The target is human neudesin: GQTPRPAERGPPVRLFTEEELARYGGEEEDQPIYLAVKGVVFDVTSGKEFYGRGAPYNALTGKDSTRGVAKMSLDPADLTHDTTGLTAKELEALDEVFTKVYKAKYPIVGYTARRILNEDGSPNLDFKPEDQPHFDIKDEF

The starting nanobody, numbered sequentially: QLQLVESGGGLVQAGGSMRLSCAASRNISKFAVGWHRQAPGKQRELVAKILNVWTDYADSVKGRFTISRDNTKNTVYLQMNSLKVEDTAVYYCAAASLTELREYWGQGTQVTVSS

Here is the predicted structure of the unmutated complex.
Amino acid sequence: GQTPRPAERGPPVRLFTEEELARYGGEEEDQPIYLAVKGVVFDVTSGKEFYGRGAPYNALTGKDSTRGVAKMSLDPADLTHDTTGLTAKELEALDEVFTKVYKAKYPIVGYTARRILNEDGSPNLDFKPEDQPHFDIKDEF
Amino acid sequence: QLQLVESGGGLVQAGGSMRLSCAASRNISKFAVGWHRQAPGKQRELVAKILNVWTDYADSVKGRFTISRDNTKNTVYLQMNSLKVEDTAVYYCAAASLTELREYWGQGTQVTVSS
Repeated sequence: GQTPRPAERGPPVRLFTEEELARYGGEEEDQPIYLAVKGVVFDVTSGKEFYGRGAPYNALTGKDSTRGVAKMSLDPADLTHDTTGLTAKELEALDEVFTKVYKAKYPIVGYTARRILNEDGSPNLDFKPEDQPHFDIKDEF
Repeated sequence: QLQLVESGGGLVQAGGSMRLSCAASRNISKFAVGWHRQAPGKQRELVAKILNVWTDYADSVKGRFTISRDNTKNTVYLQMNSLKVEDTAVYYCAAASLTELREYWGQGTQVTVSS
């Protein structure tokens, strides 16, 4: 058995591997549509007019598309988490879209392995979940 | 509000060229913009799209059509070369923004390709 721990804040965090996330790319009408930005996985199903099959931003779904959001690009080479070589303006644009679109309008359903784990697979002790008061299920009390 | 106005359509002989313009009422640099067409009795189809500098095309128009934008004029263009009778349609400009979660459409411009 596991020993009791100090009180934890928030619910358990769902981890998404690349393979798991890829299942939610909007190809099936009865599946939710997910995409990740900055390692945070958002449920964008309510935006399926933009993210669903054949929609303008479908290419961003089913993967961590941080670079594509930062560069405003759907080039397959930019559909990746990798922010290497991004300019200060691109990083600022990424933060603006992350905050004003994704965190503001779409509920978080989990985090990518790259955000929760270090490169060597060990737990990232600095990991902190993002806060979304508008989408949190409020305690009944 | 965003208004989109298409222009440049008309009658052209097969093998000819035509350029369509989509003028926006305000800055659309952060919008994905697409050209769609609808032939009589057919479903509307996307033929070209542009986001920032990234472009993509329907297979039926690859190598013949080029989408481009001039953000200083808030205008997106569709250069159509080697036109075929099958390209005859009403062409619509549509724009969608990541930040507004809204899609805007123009009223369309007729392109007629005669043999």

All structures and effects described here are computed predictions, not measurements, and real binding may differ.

## Trial 1: L98Y

Does L98Y, in the binder's CDR3, undermine binding relative to the starting design, our parent sequence?

Prediction: Yes, it undermines it. The binder cannot be placed reliably on the target with either leucine or the larger tyrosine, so no contacts explain the loss.

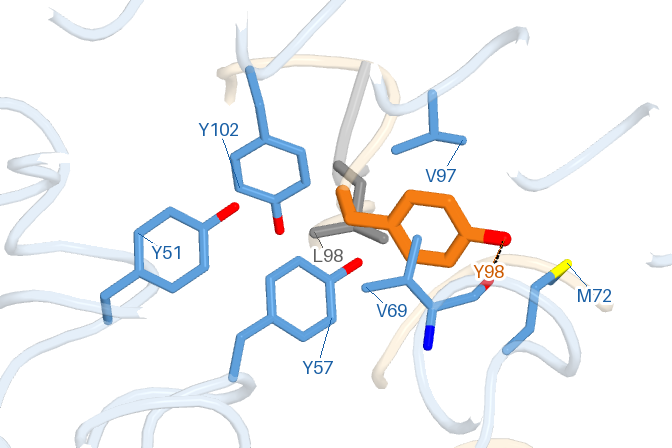
L98Y, with the old side chain gray, the new one orange, and target residues including Tyr51, Tyr57 and Met72 blue. The close-ups each come from a single predicted structure, whose polar contacts are dashed; the text counts only contacts that most of the models share.

## Trial 2: R102E

Does R102E, in CDR3, reduce the binder's affinity for neudesin?

Prediction: Yes, it reduces it. The substitution reverses a charge, but with both poses uncertain we cannot point to a lost salt bridge.

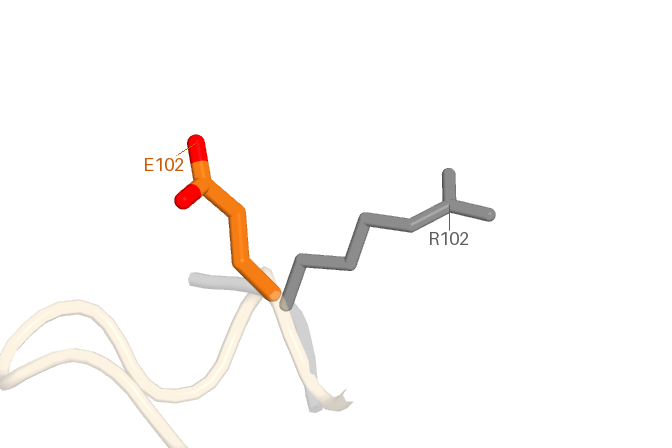
R102E, with the old binder laid onto the new pose and no target residue close enough to draw.

## Trial 3: S29I and T99S

Can you tell whether S29I in CDR1, together with T99S in CDR3, damages the interface?

Prediction: Yes, binding likely suffers. Position 29 becomes hydrophobic and position 99 loses a methyl group, but their effects cannot be separated, and the pose remains unsettled.

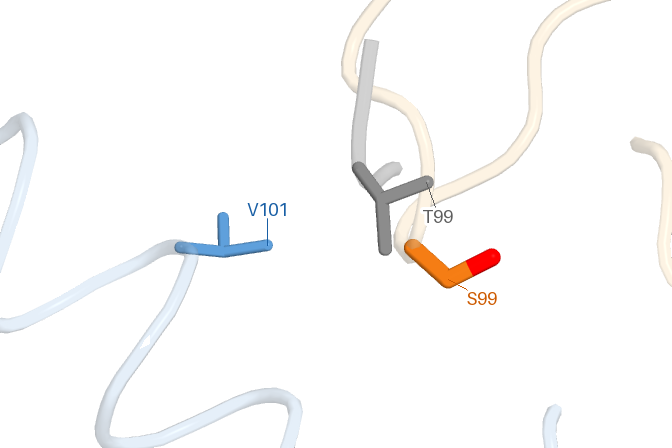
T99S with target Val101.

## Trial 4: T99L

Compare the T99L variant with the parent sequence: which binds more tightly?

Prediction: Neither; they look about equivalent. Trading a polar CDR3 side chain for a hydrophobic one yields no dependable pose, and the parent sequence stays.

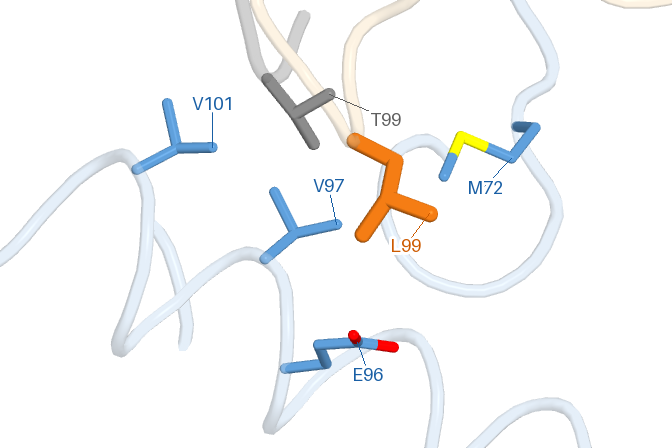
T99L with target Met72, Glu96, Val97 and Val101.

## Trial 5: A96L

With A96L in CDR3, would you call the result a stronger or weaker binder?

Prediction: Weaker. Extra bulk may be unwelcome here, though neither structure is certain enough to show why.

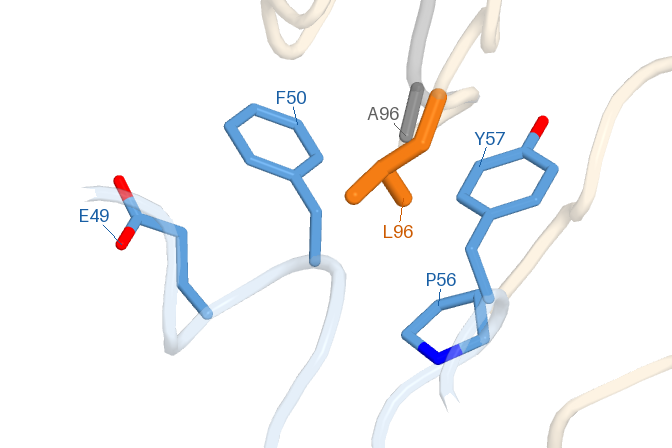
A96L with target Glu49, Phe50, Pro56 and Tyr57.

## Trial 6: N52W and L98P

Do N52W in CDR2 and L98P in CDR3 undermine the parent sequence?

Prediction: Yes, they set it back. Tryptophan adds bulk and proline restricts the backbone; either could be responsible, and there are no trustworthy contacts to consult.

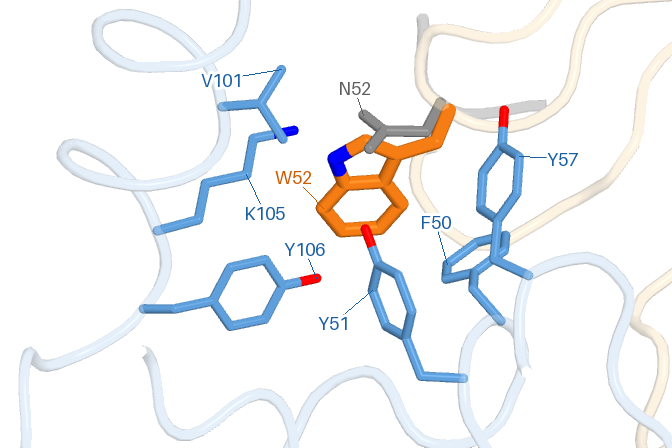
N52W, with the old binder laid onto the new pose, among target residues including Phe50, Tyr57 and Lys105.

## Trial 7: L98V

Does L98V lower the binder's affinity?

Prediction: Yes, it lowers it. The pose is still unresolved, but both a smaller and a larger side chain now fare worse than leucine at this CDR3 position.

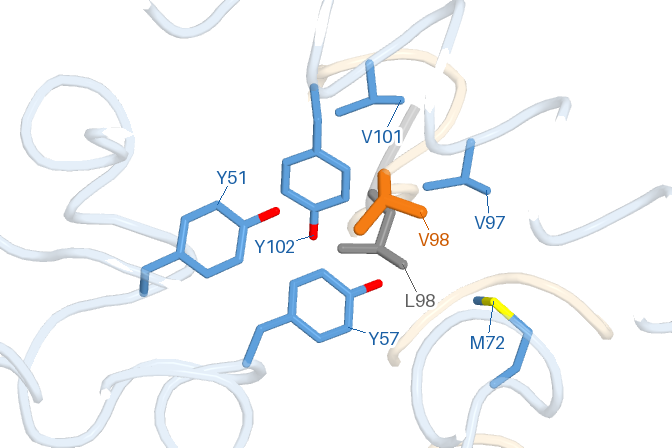
L98V with target residues including Tyr51, Tyr57 and Met72.

## Trial 8: A96M

Would you say that A96M harms the interface?

Prediction: Yes, binding likely weakens. Flexible methionine loses ground, as branched leucine does, which suggests a need for a small residue, although no reliable pose confirms it.

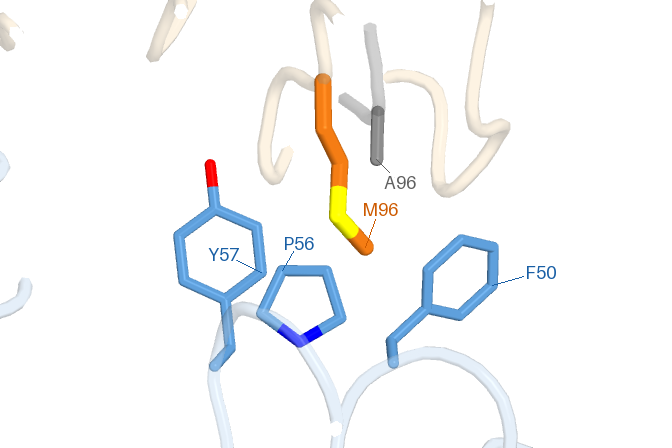
A96M with target Phe50, Pro56 and Tyr57.

## Trial 9: A32L

Which binds more tightly, the parent sequence or the variant with A32L in CDR1?

Prediction: The A32L variant, by a wide margin. With Ala32 the binder's placement is uncertain, whereas Leu32 rests against target Pro56, Tyr57 and Leu74. Its longer hydrophobic side chain plausibly bridges these target loops where a methyl group cannot reach. This variant becomes the parent sequence.

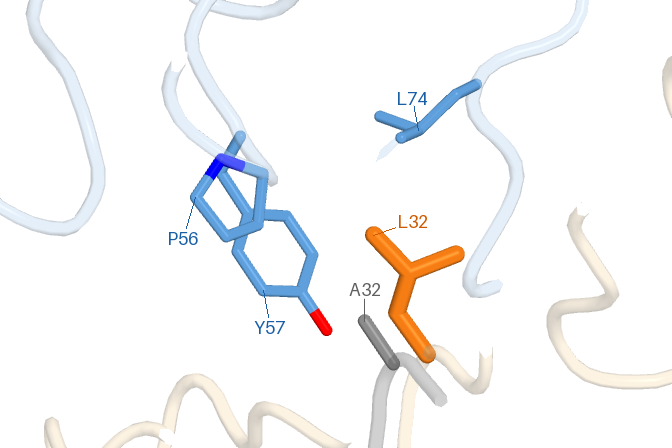
A32L with target Pro56, Tyr57 and Leu74.

## Trial 10: L51W and L101W

With L51W in CDR2 and L101W in CDR3, is the binder stronger or weaker?

Prediction: Stronger. Binder Trp51 keeps leucine's contacts with target Met72, Ser73 and Leu74, and its broad ring also reaches Tyr57. Binder Trp101 retains target Lys105 but gives up Phe50. Elsewhere, binder Asn52 meets target Met72, while binder Leu98 leaves target Tyr51. Both substitutions enter the parent sequence, though this trial cannot apportion the credit.

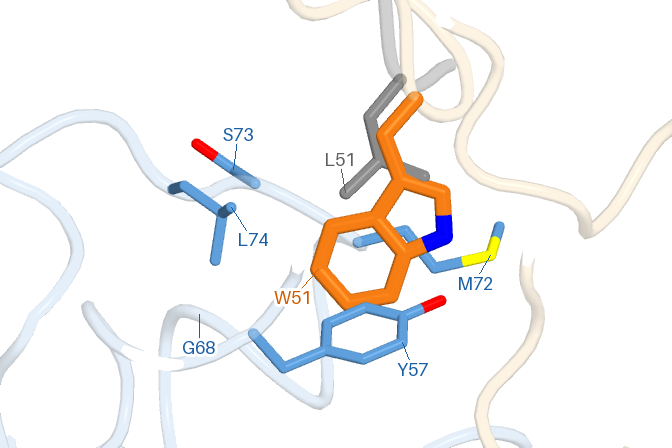
L51W with target Tyr57, Gly68, Met72, Ser73 and Leu74.

## Trial 11: W51L and E103R

Do W51L in CDR2 and E103R in CDR3 undermine what the parent sequence does well?

Prediction: Yes, severely. Binder Leu51 no longer reaches target Tyr57, and binder Asn52 loses both target Met72 and its hydrogen bond to the Lys71 backbone.

Where binder Glu103 only grazes target Phe50 and Pro56, Arg103 lies against them and hydrogen-bonds to the Glu49 backbone. Binder Leu98 also gains target Phe50, Tyr51 and Leu60. New contacts evidently need not make up for lost ones, and neither substitution is kept.

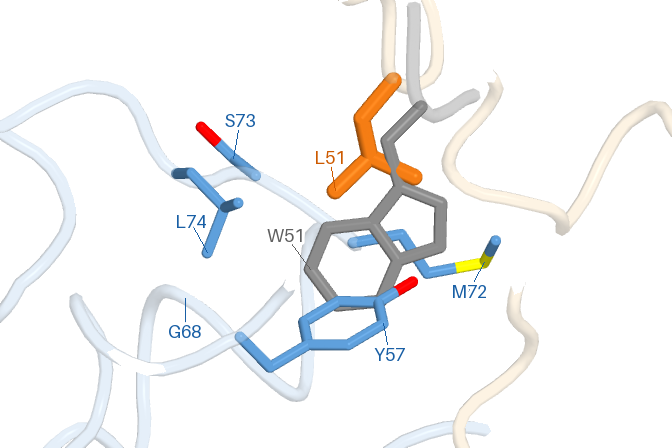
W51L from the double substitution, with target residues including Tyr57, Met72 and Leu74.

## Trial 12: W51V

Does W51V reduce affinity for the target?

Prediction: Yes, sharply. Binder Trp51 spans target Tyr57 and the Met72 to Leu74 stretch; with valine, the binder has no well-defined placement. Valine is probably too short to cover that surface.

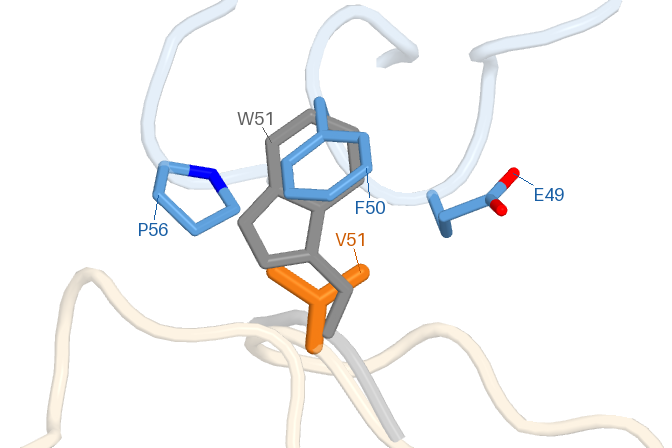
W51V, with the old binder laid onto the new pose, near target Glu49, Phe50 and Pro56.

## Trial 13: W51L

Can you tell whether W51L alone damages the interface?

Prediction: Yes, binding likely suffers greatly. Binder Leu51 holds target Met72, Ser73 and Leu74, but positions 51 and 32 both lose target Tyr57. Binder Lys30 leaves target Met72, and binder Asn52 loses its hydrogen bond. Gains by binder Trp54 on target Pro76, and by binder Leu98 on target Leu60 and Met72, do not compensate. This isolates the value of Trp51, which seems to help seat its neighbours too.

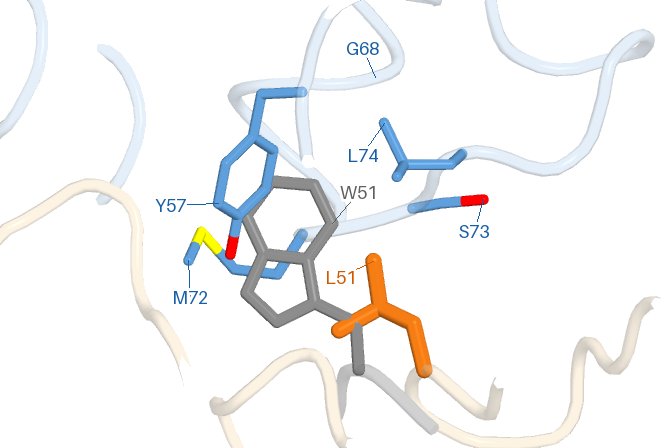
W51L with target Tyr57, Gly68, Met72, Ser73 and Leu74.

## Trial 14: L32Y and W51Y

Compare the variant carrying L32Y and W51Y with the parent sequence: which holds neudesin more tightly?

Prediction: The parent sequence, by far. Its Leu32 and Trp51 both touch target Tyr57, whereas the variant has no credible pose. Tyrosine may be too bulky at 32 or a poor replacement for the indole ring at 51; the pair cannot tell us which.

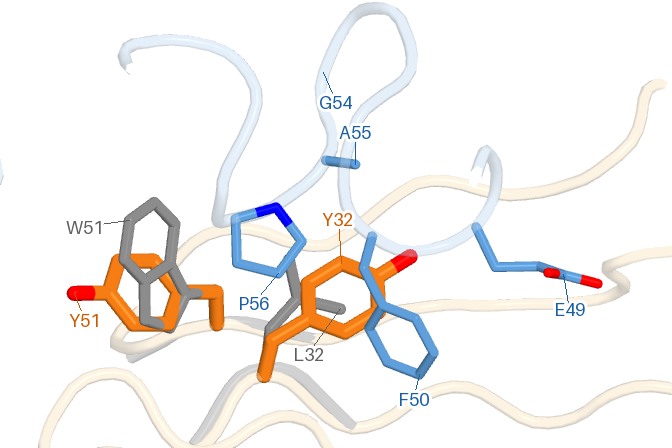
L32Y and W51Y, with the old binder laid onto the new pose, near target residues including Glu49, Phe50 and Pro56.

## Trial 15: R102Y

Would you expect R102Y, in CDR3, to give a stronger or weaker binder?

Prediction: Much weaker. Binder Arg102 only brushes target Phe50, yet with tyrosine the whole pose becomes doubtful. So slight a contact does not explain the loss.

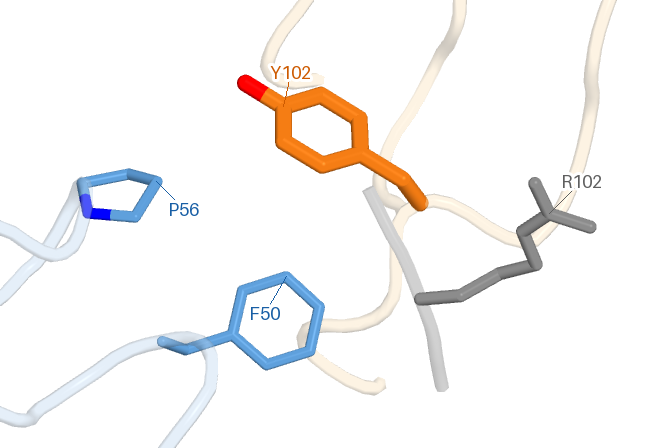
R102Y with target Phe50 and Pro56.

## Trial 16: N52D

Does N52D, in CDR2, undercut the parent sequence?

Prediction: Yes, it does. Binder Asp52 still touches target Met72, but the hydrogen bond to the Lys71 backbone disappears. The likely reason is that asparagine's amide can donate to a backbone carbonyl, while aspartate's carboxylate cannot.

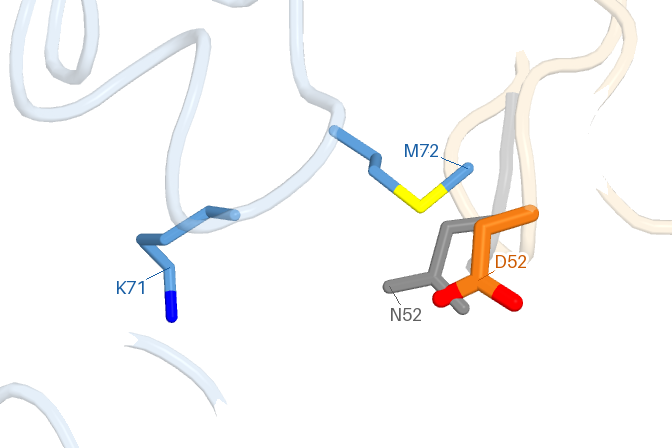
N52D with target Lys71 and Met72.

## Trial 17: W101L

Does W101L, in CDR3, reduce the binder's affinity?

Prediction: No, it raises it. Binder Trp101 leans on target Lys105, while Leu101 lies against target Phe50, perhaps a better hydrophobic fit. The substitution is carried forward. Because it restores the original leucine, it also points to L51W as the source of the gain in trial 10.

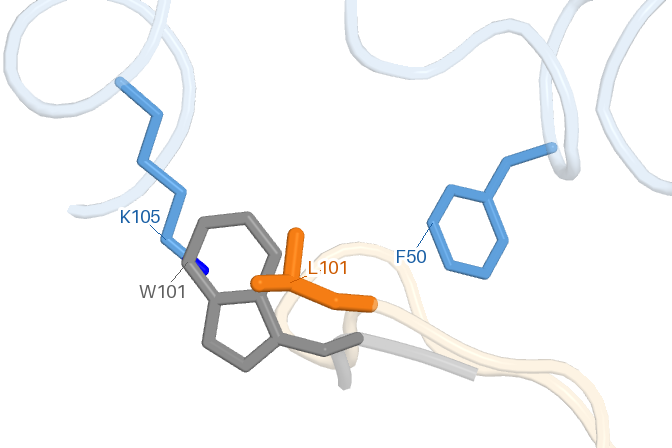
W101L with target Phe50 and Lys105.

## Trial 18: N52M and W54I

Would you say that N52M and W54I, both in CDR2, damage the interface?

Prediction: Yes, binding likely suffers badly. In the parent sequence, Asn52 bonds to the target's Lys71 backbone and touches its Met72, while binder Trp54 covers target Ser73, Leu74 and Asp75. The variant cannot be positioned with confidence. Losing the amide, the broad ring or both could account for this.

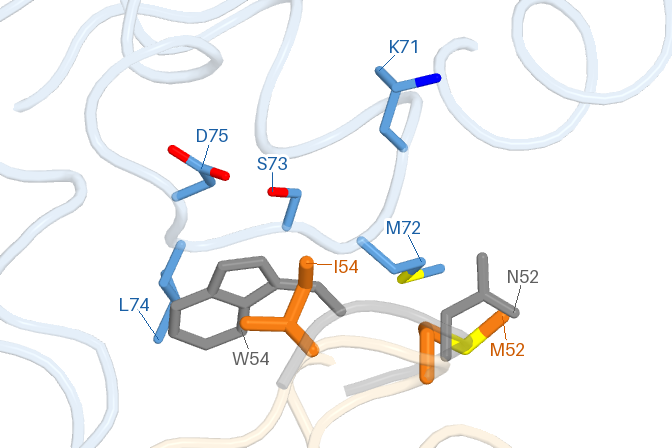
N52M and W54I with target Lys71 through Asp75.

## What does neudesin want from a binder?

The best design carries A32L and L51W and is predicted to bind far better than the starting nanobody: QLQLVESGGGLVQAGGSMRLSCAASRNISKFLVGWHRQAPGKQRELVAKIWNVWTDYADSVKGRFTISRDNTKNTVYLQMNSLKVEDTAVYYCAAASLTELREYWGQGTQVTVSS

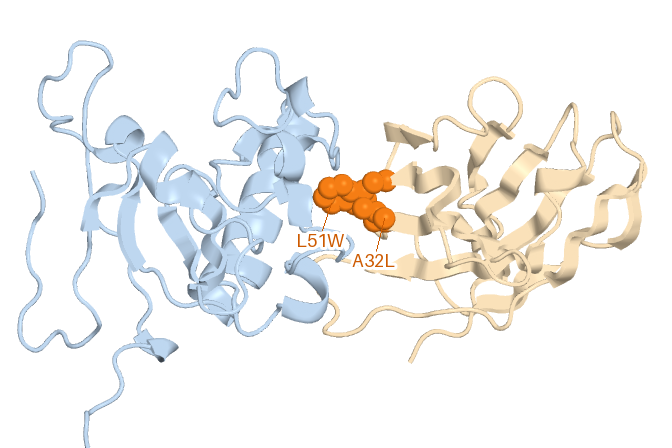
The final complex, with the target pale blue, the binder pale orange and side chains that differ from the start as orange spheres.

The predictions favor hydrophobic side chains that join the target's Pro56 and Tyr57 loop to its Met72 to Asp75 loop. Leucine at binder position 32 and tryptophan at 51 do this, each touching target Tyr57 and Leu74. Beside them, position 52 appears to need a hydrogen-bond donor such as asparagine for the target's Lys71 backbone. At 101, leucine against target Phe50 is preferred to tryptophan.

Other residues complete the modelled interface. Binder Trp54 lies along target Ser73 to Asp75, although its contribution is never isolated. Binder Ala96 and Leu98 make backbone hydrogen bonds with target Tyr57, and binder Thr99 makes one with target Lys105 while touching Val101. Binder Lys30 and Glu103 rest on target Met72 and Pro56, respectively.

The predictions argue against shrinking binder Trp51 to leucine or valine, putting aspartate at 52, or replacing Arg102 with glutamate or tyrosine. They also disfavor the pairs L32Y with W51Y and N52M with W54I. On less certain structural evidence, they favor keeping position 96 small and leaving leucine at 98.